# Reading an antibody interface with a Bacillus group-specific protein

The starting design is an antibody Fv against a group-specific protein from Bacillus, possibly a single domain of it. All structures and binding effects here are predicted by a model, and none is an experimental finding. Numbering runs sequentially along each chain.

Target: MRVFFRSESGELILDSKNEDVASLMAVLRETNSIKIGLFNYDVKKYKLEYYRHPKNEEPEKELNIILERNYNDQ

Starting design: VH: QVQLTESGPGLVAPSQSLSITCTVSGFSGKKIEVHWVRQPPGKGLEWLVVIFYRGKANYNSALKSRLSISKDNSKSQVFLKMNSLQTDDTAMYYCARLDTMDYWGQGTTLTVSS VL: DIELTQSPATLSVTPGDSVSLSCRASQSIGNLLHWYQQKSHESPRLLIKYASQSMSGIPSRFSGSGSGTDFTLSINSVETEDFGMYFCQQFKTDSITFGGGTKLEIK

This is the structural model for those sequences.
Amino acid sequence: MRVFFRSESGELILDSKNEDVASLMAVLRETNSIKIGLFNYDVKKYKLEYYRHPKNEEPEKELNIILERNYNDQ
Amino acid sequence: QVQLTESGPGLVAPSQSLSITCTVSGFSGKKIEVHWVRQPPGKGLEWLVVIFYRGKANYNSALKSRLSISKDNSKSQVFLKMNSLQTDDTAMYYCARLDTMDYWGQGTTLTVSS
Amino acid sequence: DIELTQSPATLSVTPGDSVSLSCRASQSIGNLLHWYQQKSHESPRLLIKYASQSMSGIPSRFSGSGSGTDFTLSINSVETEDFGMYFCQQFKTDSITFGGGTKLEIK
Repeated sequence: MRVFFRSESGELILDSKNEDVASLMAVLRETNSIKIGLFNYDVKKYKLEYYRHPKNEEPEKELNIILERNYNDQ
Repeated sequence: QVQLTESGPGLVAPSQSLSITCTVSGFSGKKIEVHWVRQPPGKGLEWLVVIFYRGKANYNSALKSRLSISKDNSKSQVFLKMNSLQTDDTAMYYCARLDTMDYWGQGTTLTVSS
Repeated sequence: DIELTQSPATLSVTPGDSVSLSCRASQSIGNLLHWYQQKSHESPRLLIKYASQSMSGIPSRFSGSGSGTDFTLSINSVETEDFGMYFCQQFKTDSITFGGGTKLEIK
């Protein structure tokens, strides 16, 4: 499943393909934080989106993880 | 609107120290995080350092022994010091806002010459 | 440090041509790459953030693509105002680096 890390304005920060999304979610729910590049972020929300591609009968899904900059440790 | 303005000595002799200031204006109540980037005449961009809101800094490893950075949040100013200047430190010095570097100052020229 | 290799070093074109500028990273950086334009005697200007997201006010003829190690800045139908230097920049690690630049010049 594709996982997209986005700002609150919707700007894409990082996309990734995750084989073990349950483990990723377990870590993020516990820590509520992630560092991407130089920047520390808090997780604001998780949005699971399903969509159907016209040529694909099985629903495709993506996880959007909304981040906000955390300035406190930098 | 946000503006960054660099100020510095212009001309410095070899072995001396550089002190330059980045002043951020039009940015009321904003968190000050900037990079310093230099560009020798006719050459590419070289990142020097970033200072984060709480004062943590990451330095270019090749220059770390000669650089120090600090800031005064109440004055919206960031200060860069560079020791042991040599002629190949001659460059335009820019400050730029953190995150996307979407705000750059006009730069200040440093010439290192006897 | 992550090395960014830009190619070609110089690209000579006629206005109206479409071009692609390459930036290659020495290791995967995801999409943590920006593209800058620098015209003569000016400060750099951010064009594309996070590999593919155009900044507000950037002409639609500019687009970015790629992820991981291979990145492309595309300019569809170059205009005379587009000549200048183009730099890529990574920020995956605590040590930011720029590519060496590509000069876009009139043929």

Heavy-chain Glu33 forms a salt bridge with target Arg69, while heavy-chain CDR2 lies against target Leu38, Phe39, Tyr71, Asn72 and Gln74. The light chain meets target Glu11 to Ile13, along with Lys35, Ile36 and Leu38. Each step edits the reference, the best design so far.

## The heavy-chain loops and their surroundings

Step 1. With heavy-chain D99E, is binding tightened or loosened?

Result: Tightened, by the look of the prediction. In CDR3, Asp99 only grazes target Phe39. Glu99 packs against that ring and forms a salt bridge with target Arg69, probably because its extra methylene lets the acid reach. This becomes the reference.

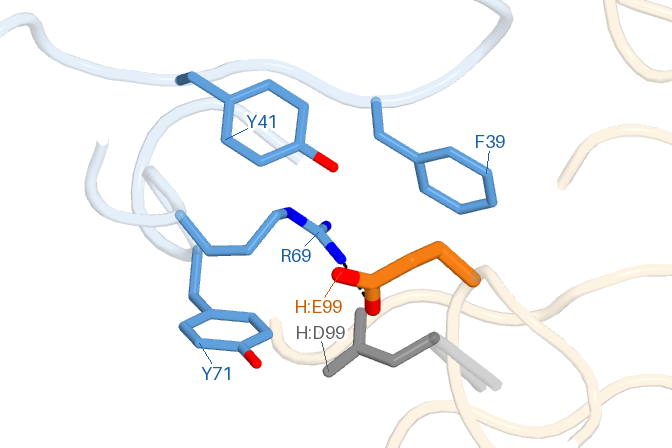
Heavy-chain D99E by target Phe39 and Arg69, with the old side chain gray, the new orange and target residues blue. The close-ups each come from a single predicted structure, whose polar contacts are dashed; only those that persist from model to model count as bonds in the text.

Step 2. Could you tell me whether heavy-chain F52L and Y53D, with light-chain F91P, improve affinity?

Result: No, predicted affinity drops. Heavy-chain Phe52 and Tyr53 normally rest on target Leu38, Phe39, Gln74 and Tyr71, and light-chain Phe91 lies nearby. The variant cannot be placed reliably, so its contacts are unknown. Removing these rings may cost too much packing, but no single edit can be blamed.

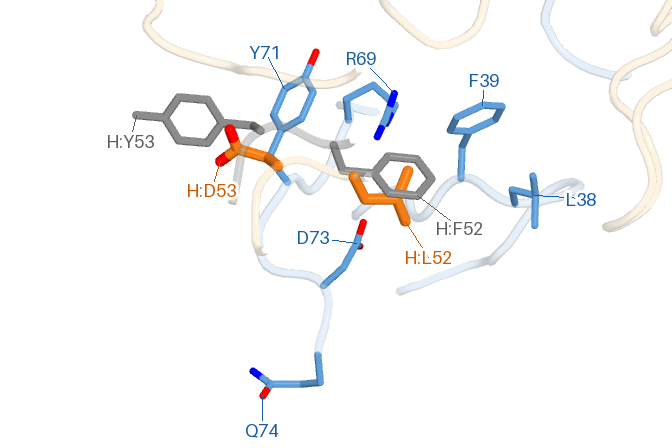
Heavy-chain F52L and Y53D near target Leu38, Phe39 and Tyr71.

Step 3. What do heavy-chain K31L and G55A, with light-chain F91H, do to complex formation?

Result: They are predicted to leave it about unaffected. Light-chain His91 settles against target Phe39, which Phe91 only brushed. Heavy-chain Leu31 gives up the lysine's contact with target Tyr71, and Ala55 stays peripheral. Gains and losses may cancel, and the reference stands.

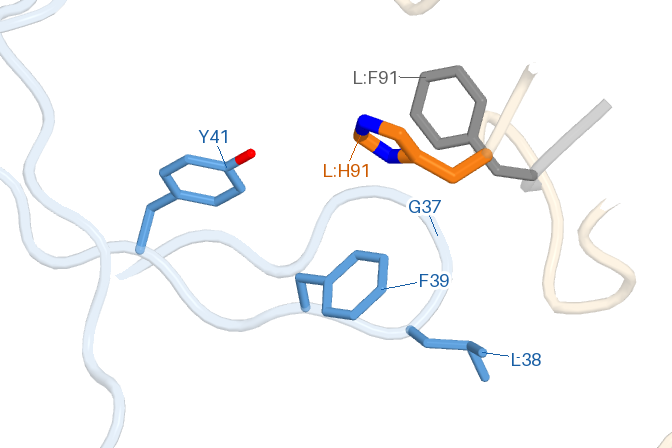
Light-chain F91H near target Leu38 and Phe39.

Step 4. Heavy-chain R54K: good idea or bad idea for binding?

Result: Neither, really; modelled binding holds steady. Lysine keeps arginine's packing against target Asn72 and Gln74. The hydrogen bond to Gln74 also survives, as it joins backbone to backbone.

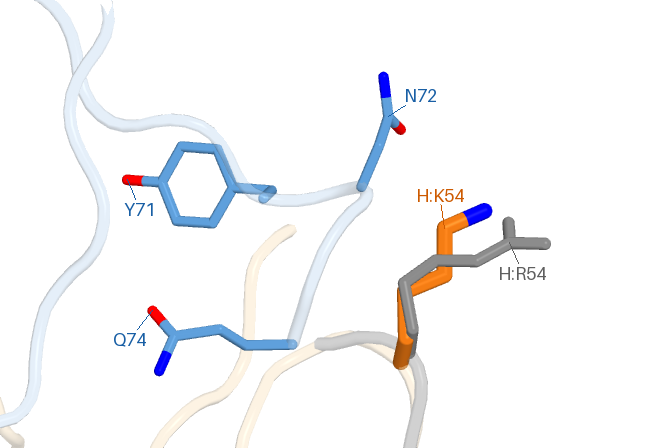
Heavy-chain R54K beside target Asn72 and Gln74.

Step 5. Does heavy-chain E33L make the binder less effective?

Result: Yes, it is predicted to be less effective. This CDR1 position trades its salt bridge with target Arg69 for contact with target Phe39. Hydrophobic packing apparently cannot replace the charge pair, and the edit is dropped.

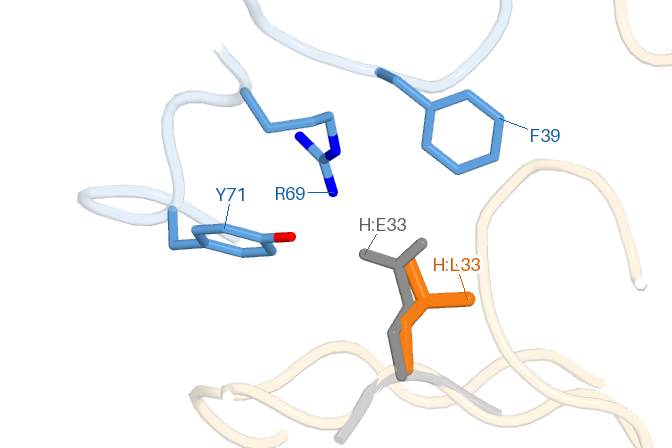
Heavy-chain E33L by target Phe39 and Arg69.

## The light-chain loops and the patch around target Arg69

Step 6. With light-chain K92T, is binding tightened or loosened?

Result: Seemingly neither, in the model. Both residues merely skim target Gly37 from CDR3, so there is little to gain or lose.

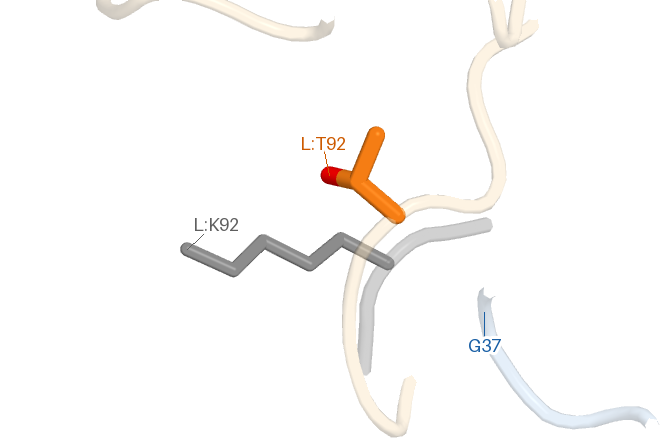
Light-chain K92T near target Gly37.

Step 7. Do light-chain N31R, F91H and T93S improve affinity?

Result: Yes, predicted affinity improves. In CDR1, Asn31 hardly reaches the target, whereas the longer Arg31 lies against target Leu12. His91 again meets target Phe39, and Ser93 remains marginal. Elsewhere, heavy-chain Leu98 gains target Tyr71, while light-chain Asp94 loses its salt bridge with target Lys35. The edits share the credit and all enter the reference.

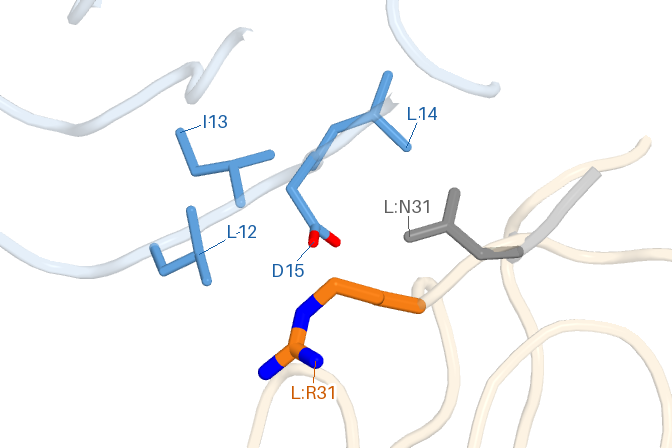
Light-chain N31R beside target Leu12 to Asp15.

Step 8. Predict the effect of heavy-chain E33D on complex formation.

Result: Little change is computed, so Glu33 stays. The shorter acid still pairs with target Arg69 and touches target Phe39. Together with step 5, this suggests that charge matters more than length here.

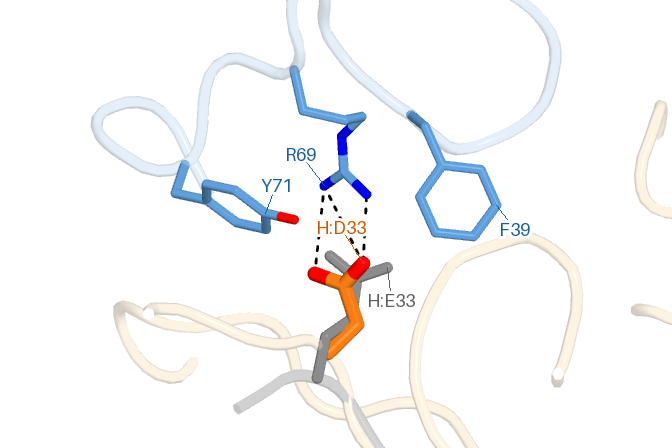
Heavy-chain E33D by target Phe39 and Arg69.

Step 9. Heavy-chain K56Y with light-chain R31S and Y50H: good idea or bad?

Result: Bad idea, going by the predicted drop in binding. Light-chain Ser31 loses arginine's packing on target Leu12. Light-chain His50 retains tyrosine's contacts with target Leu12 and Ile13 and adds a hydrogen bond to the Leu12 backbone. Heavy-chain position 56 scarcely engages either way. Losing the arginine is a plausible cause, though it is not isolated.

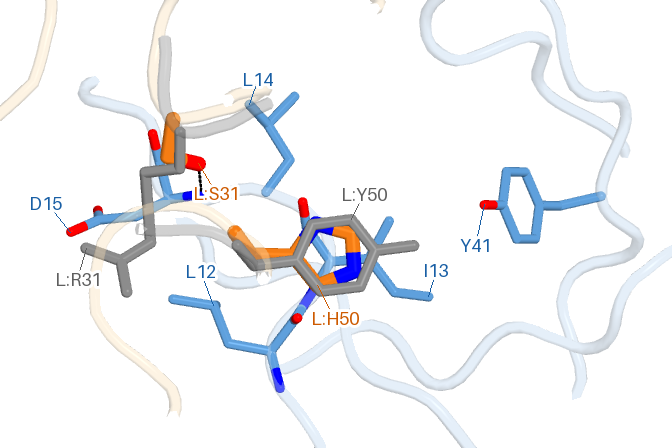
Light-chain R31S and Y50H along target Leu12 to Asp15.

## Around target Leu38, Phe39 and Tyr71

Step 10. Does heavy-chain F52L alone make the binder less effective?

Result: Yes, less effective in the model. Leucine keeps target Phe39 and Gln74 but loses target Leu38, as does light-chain Ile96. A flat ring probably spans this patch better than a branched side chain, so Phe52 stays.

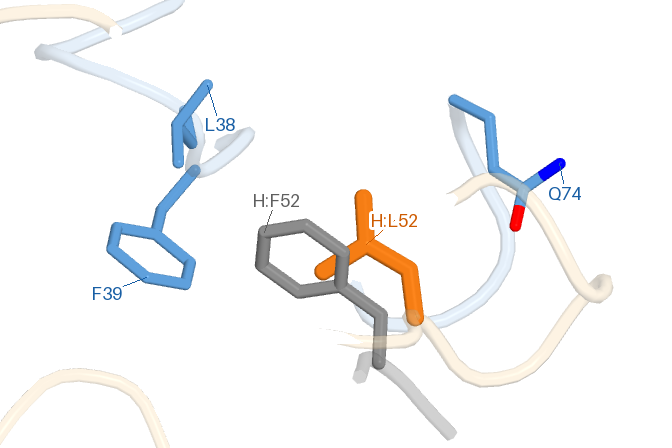
Heavy-chain F52L among target Leu38, Phe39 and Gln74.

Step 11. With light-chain H91L, is binding tightened or loosened?

Result: Neither, the prediction suggests. Leucine takes over histidine's packing against target Phe39, so this contact seems not to require a ring. The reference keeps His91.

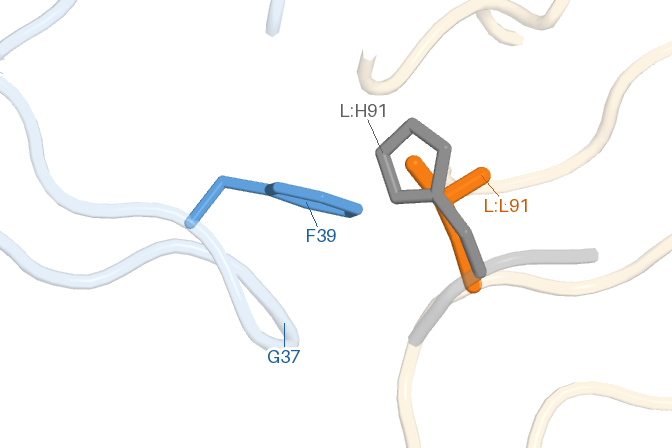
Light-chain H91L beside target Gly37 and Phe39.

Step 12. Would you expect heavy-chain L98I to improve affinity?

Result: No, computed affinity drops. Leu98 in CDR3 rests on target Tyr71, whereas isoleucine meets target Phe39 instead. Heavy-chain Glu33 loses Phe39, and heavy-chain Asn58 loses target Leu38. Branching closer to the backbone may disturb the local fit, and Leu98 is retained.

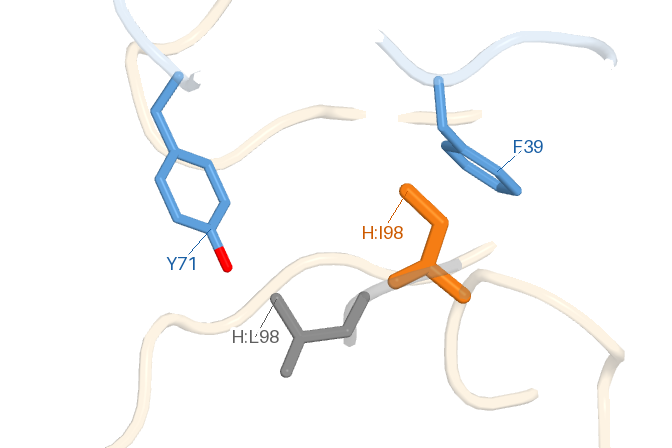
Heavy-chain L98I with target Phe39 and Tyr71.

Step 13. How do heavy-chain E33D and light-chain R31Q and D94N affect complex formation?

Result: It is predicted to be disfavoured. Heavy-chain Asp33 preserves the salt bridge, and light-chain Asn94 touches target Leu38 as aspartate did. Light-chain Gln31, however, loses close contact with target Leu12. Since E33D alone is neutral, suspicion falls on the light-chain edits, and none is kept.

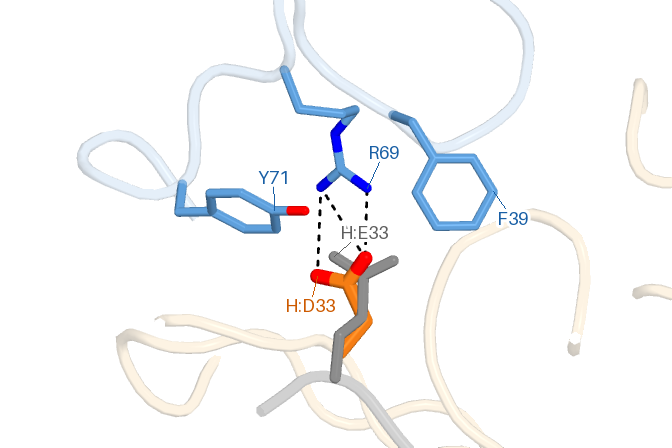
Heavy-chain E33D near target Phe39, Arg69 and Tyr71.

## The CDR3 and CDR2 loops

Step 14. Light-chain S93T: good idea or bad idea for binding?

Result: Neither; expected binding holds steady. Both side chains sit at the fringe, near target Leu38. This reversal suggests that T93S contributes little in step 7, though Ser93 stays in the reference.

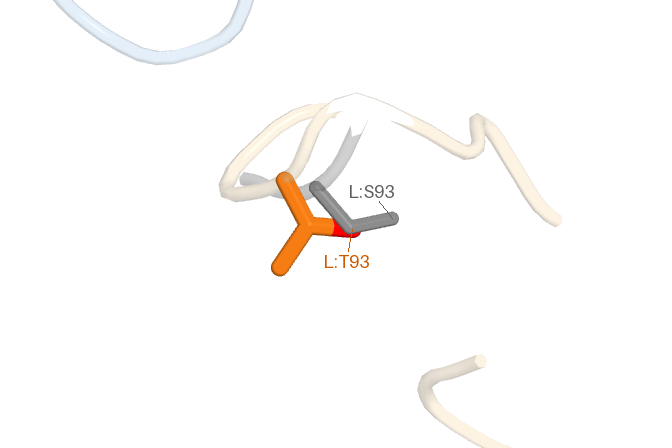
Light-chain S93T, with no target residue close enough to be drawn.

Step 15. Do heavy-chain L98I and light-chain Y50H and D94N make the binder less effective?

Result: Yes, according to the prediction. Heavy-chain Ile98 again leaves target Tyr71 for Phe39. Light-chain His50 shifts its packing to target Leu14 and hydrogen-bonds to the target Ile13 backbone, while light-chain Asn94 swaps target Leu38 for a hydrogen bond with Lys35. L98I is unfavourable alone and could account for the decline.

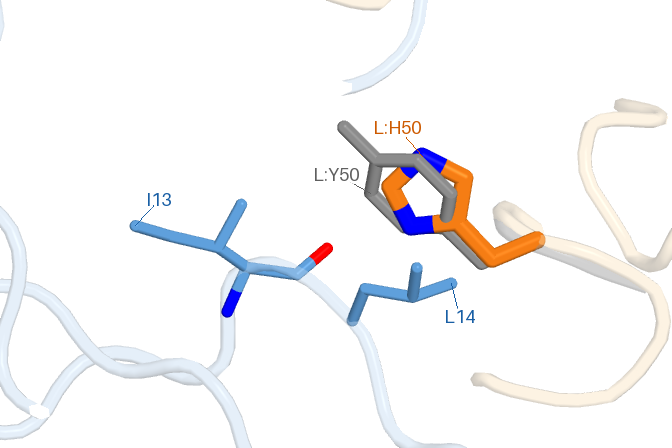
Light-chain Y50H by target Ile13 and Leu14, with the old binder laid onto the new pose.

Step 16. With heavy-chain F52H, is binding tightened or loosened?

Result: Seemingly neither, as modelled, and Phe52 stays. Histidine preserves the contacts with target Leu38, Phe39 and Gln74. Set beside leucine's result, this points to ring shape mattering more than hydrophobicity.

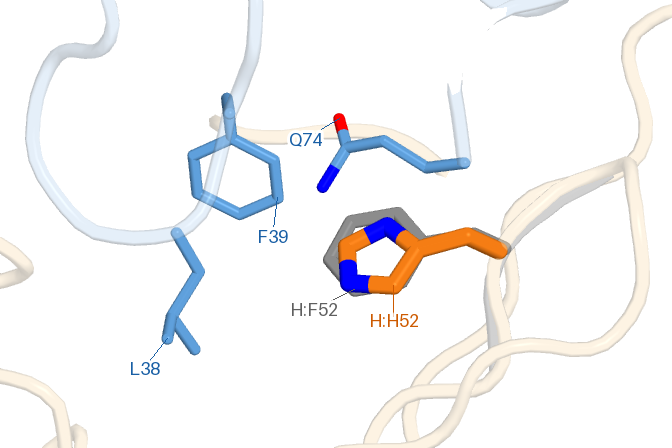
Heavy-chain F52H among target Leu38, Phe39 and Gln74.

Step 17. Can you say whether light-chain Q53N improves affinity?

Result: Yes, affinity is predicted to improve. The shorter CDR2 amide keeps target Glu11 and the hydrogen bond to the target Leu12 backbone, but no longer packs against Leu12. Light-chain Arg31 gains target Ile13, and light-chain Tyr50 hydrogen-bonds to target Tyr41. The benefit may come from letting these neighbours settle, and the edit joins the reference.

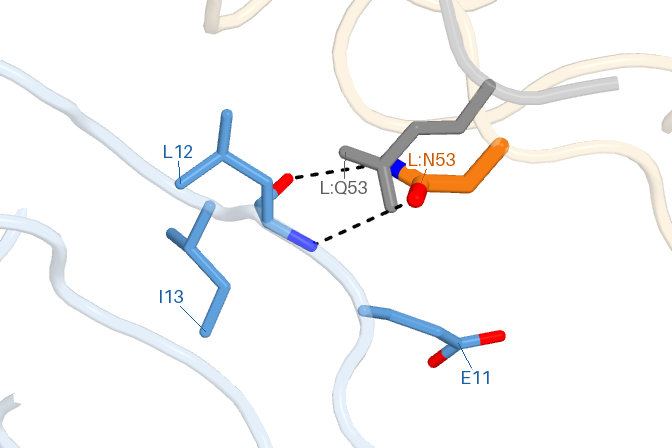
Light-chain Q53N beside target Glu11, Leu12 and Ile13.

## The whole interface

The best design carries heavy-chain D99E and light-chain N31R, Q53N, F91H and T93S. It is predicted to bind far better than the start, with moderate confidence in the modelled interface.

Final design: VH: QVQLTESGPGLVAPSQSLSITCTVSGFSGKKIEVHWVRQPPGKGLEWLVVIFYRGKANYNSALKSRLSISKDNSKSQVFLKMNSLQTDDTAMYYCARLETMDYWGQGTTLTVSS VL: DIELTQSPATLSVTPGDSVSLSCRASQSIGRLLHWYQQKSHESPRLLIKYASNSMSGIPSRFSGSGSGTDFTLSINSVETEDFGMYFCQQHKSDSITFGGGTKLEIK

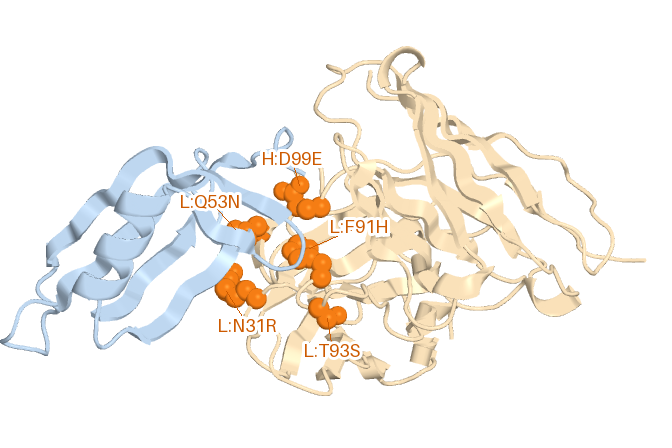
The final complex, with the target pale blue, the binder pale orange and side chains that differ from the start as orange spheres.

The predictions favour acids facing target Arg69: glutamate or aspartate at heavy-chain 33, and the longer glutamate at heavy-chain 99. Over target Leu38 and Phe39 they favour a flat ring at heavy-chain 52, while light-chain 91 accepts histidine or leucine. Target Tyr71 suits leucine at heavy-chain 98, and the target's tail takes either arginine or lysine at heavy-chain 54.

Along target Glu11 to Leu14, the predictions favour asparagine at light-chain 53 and, less certainly, arginine at light-chain 31 and tyrosine at light-chain 50, which are only ever changed alongside other positions. Light-chain 92 and 93 appear to matter little. The changes to avoid, on these predictions, are removing the charge at heavy-chain 33, putting leucine at heavy-chain 52 and putting isoleucine at heavy-chain 98.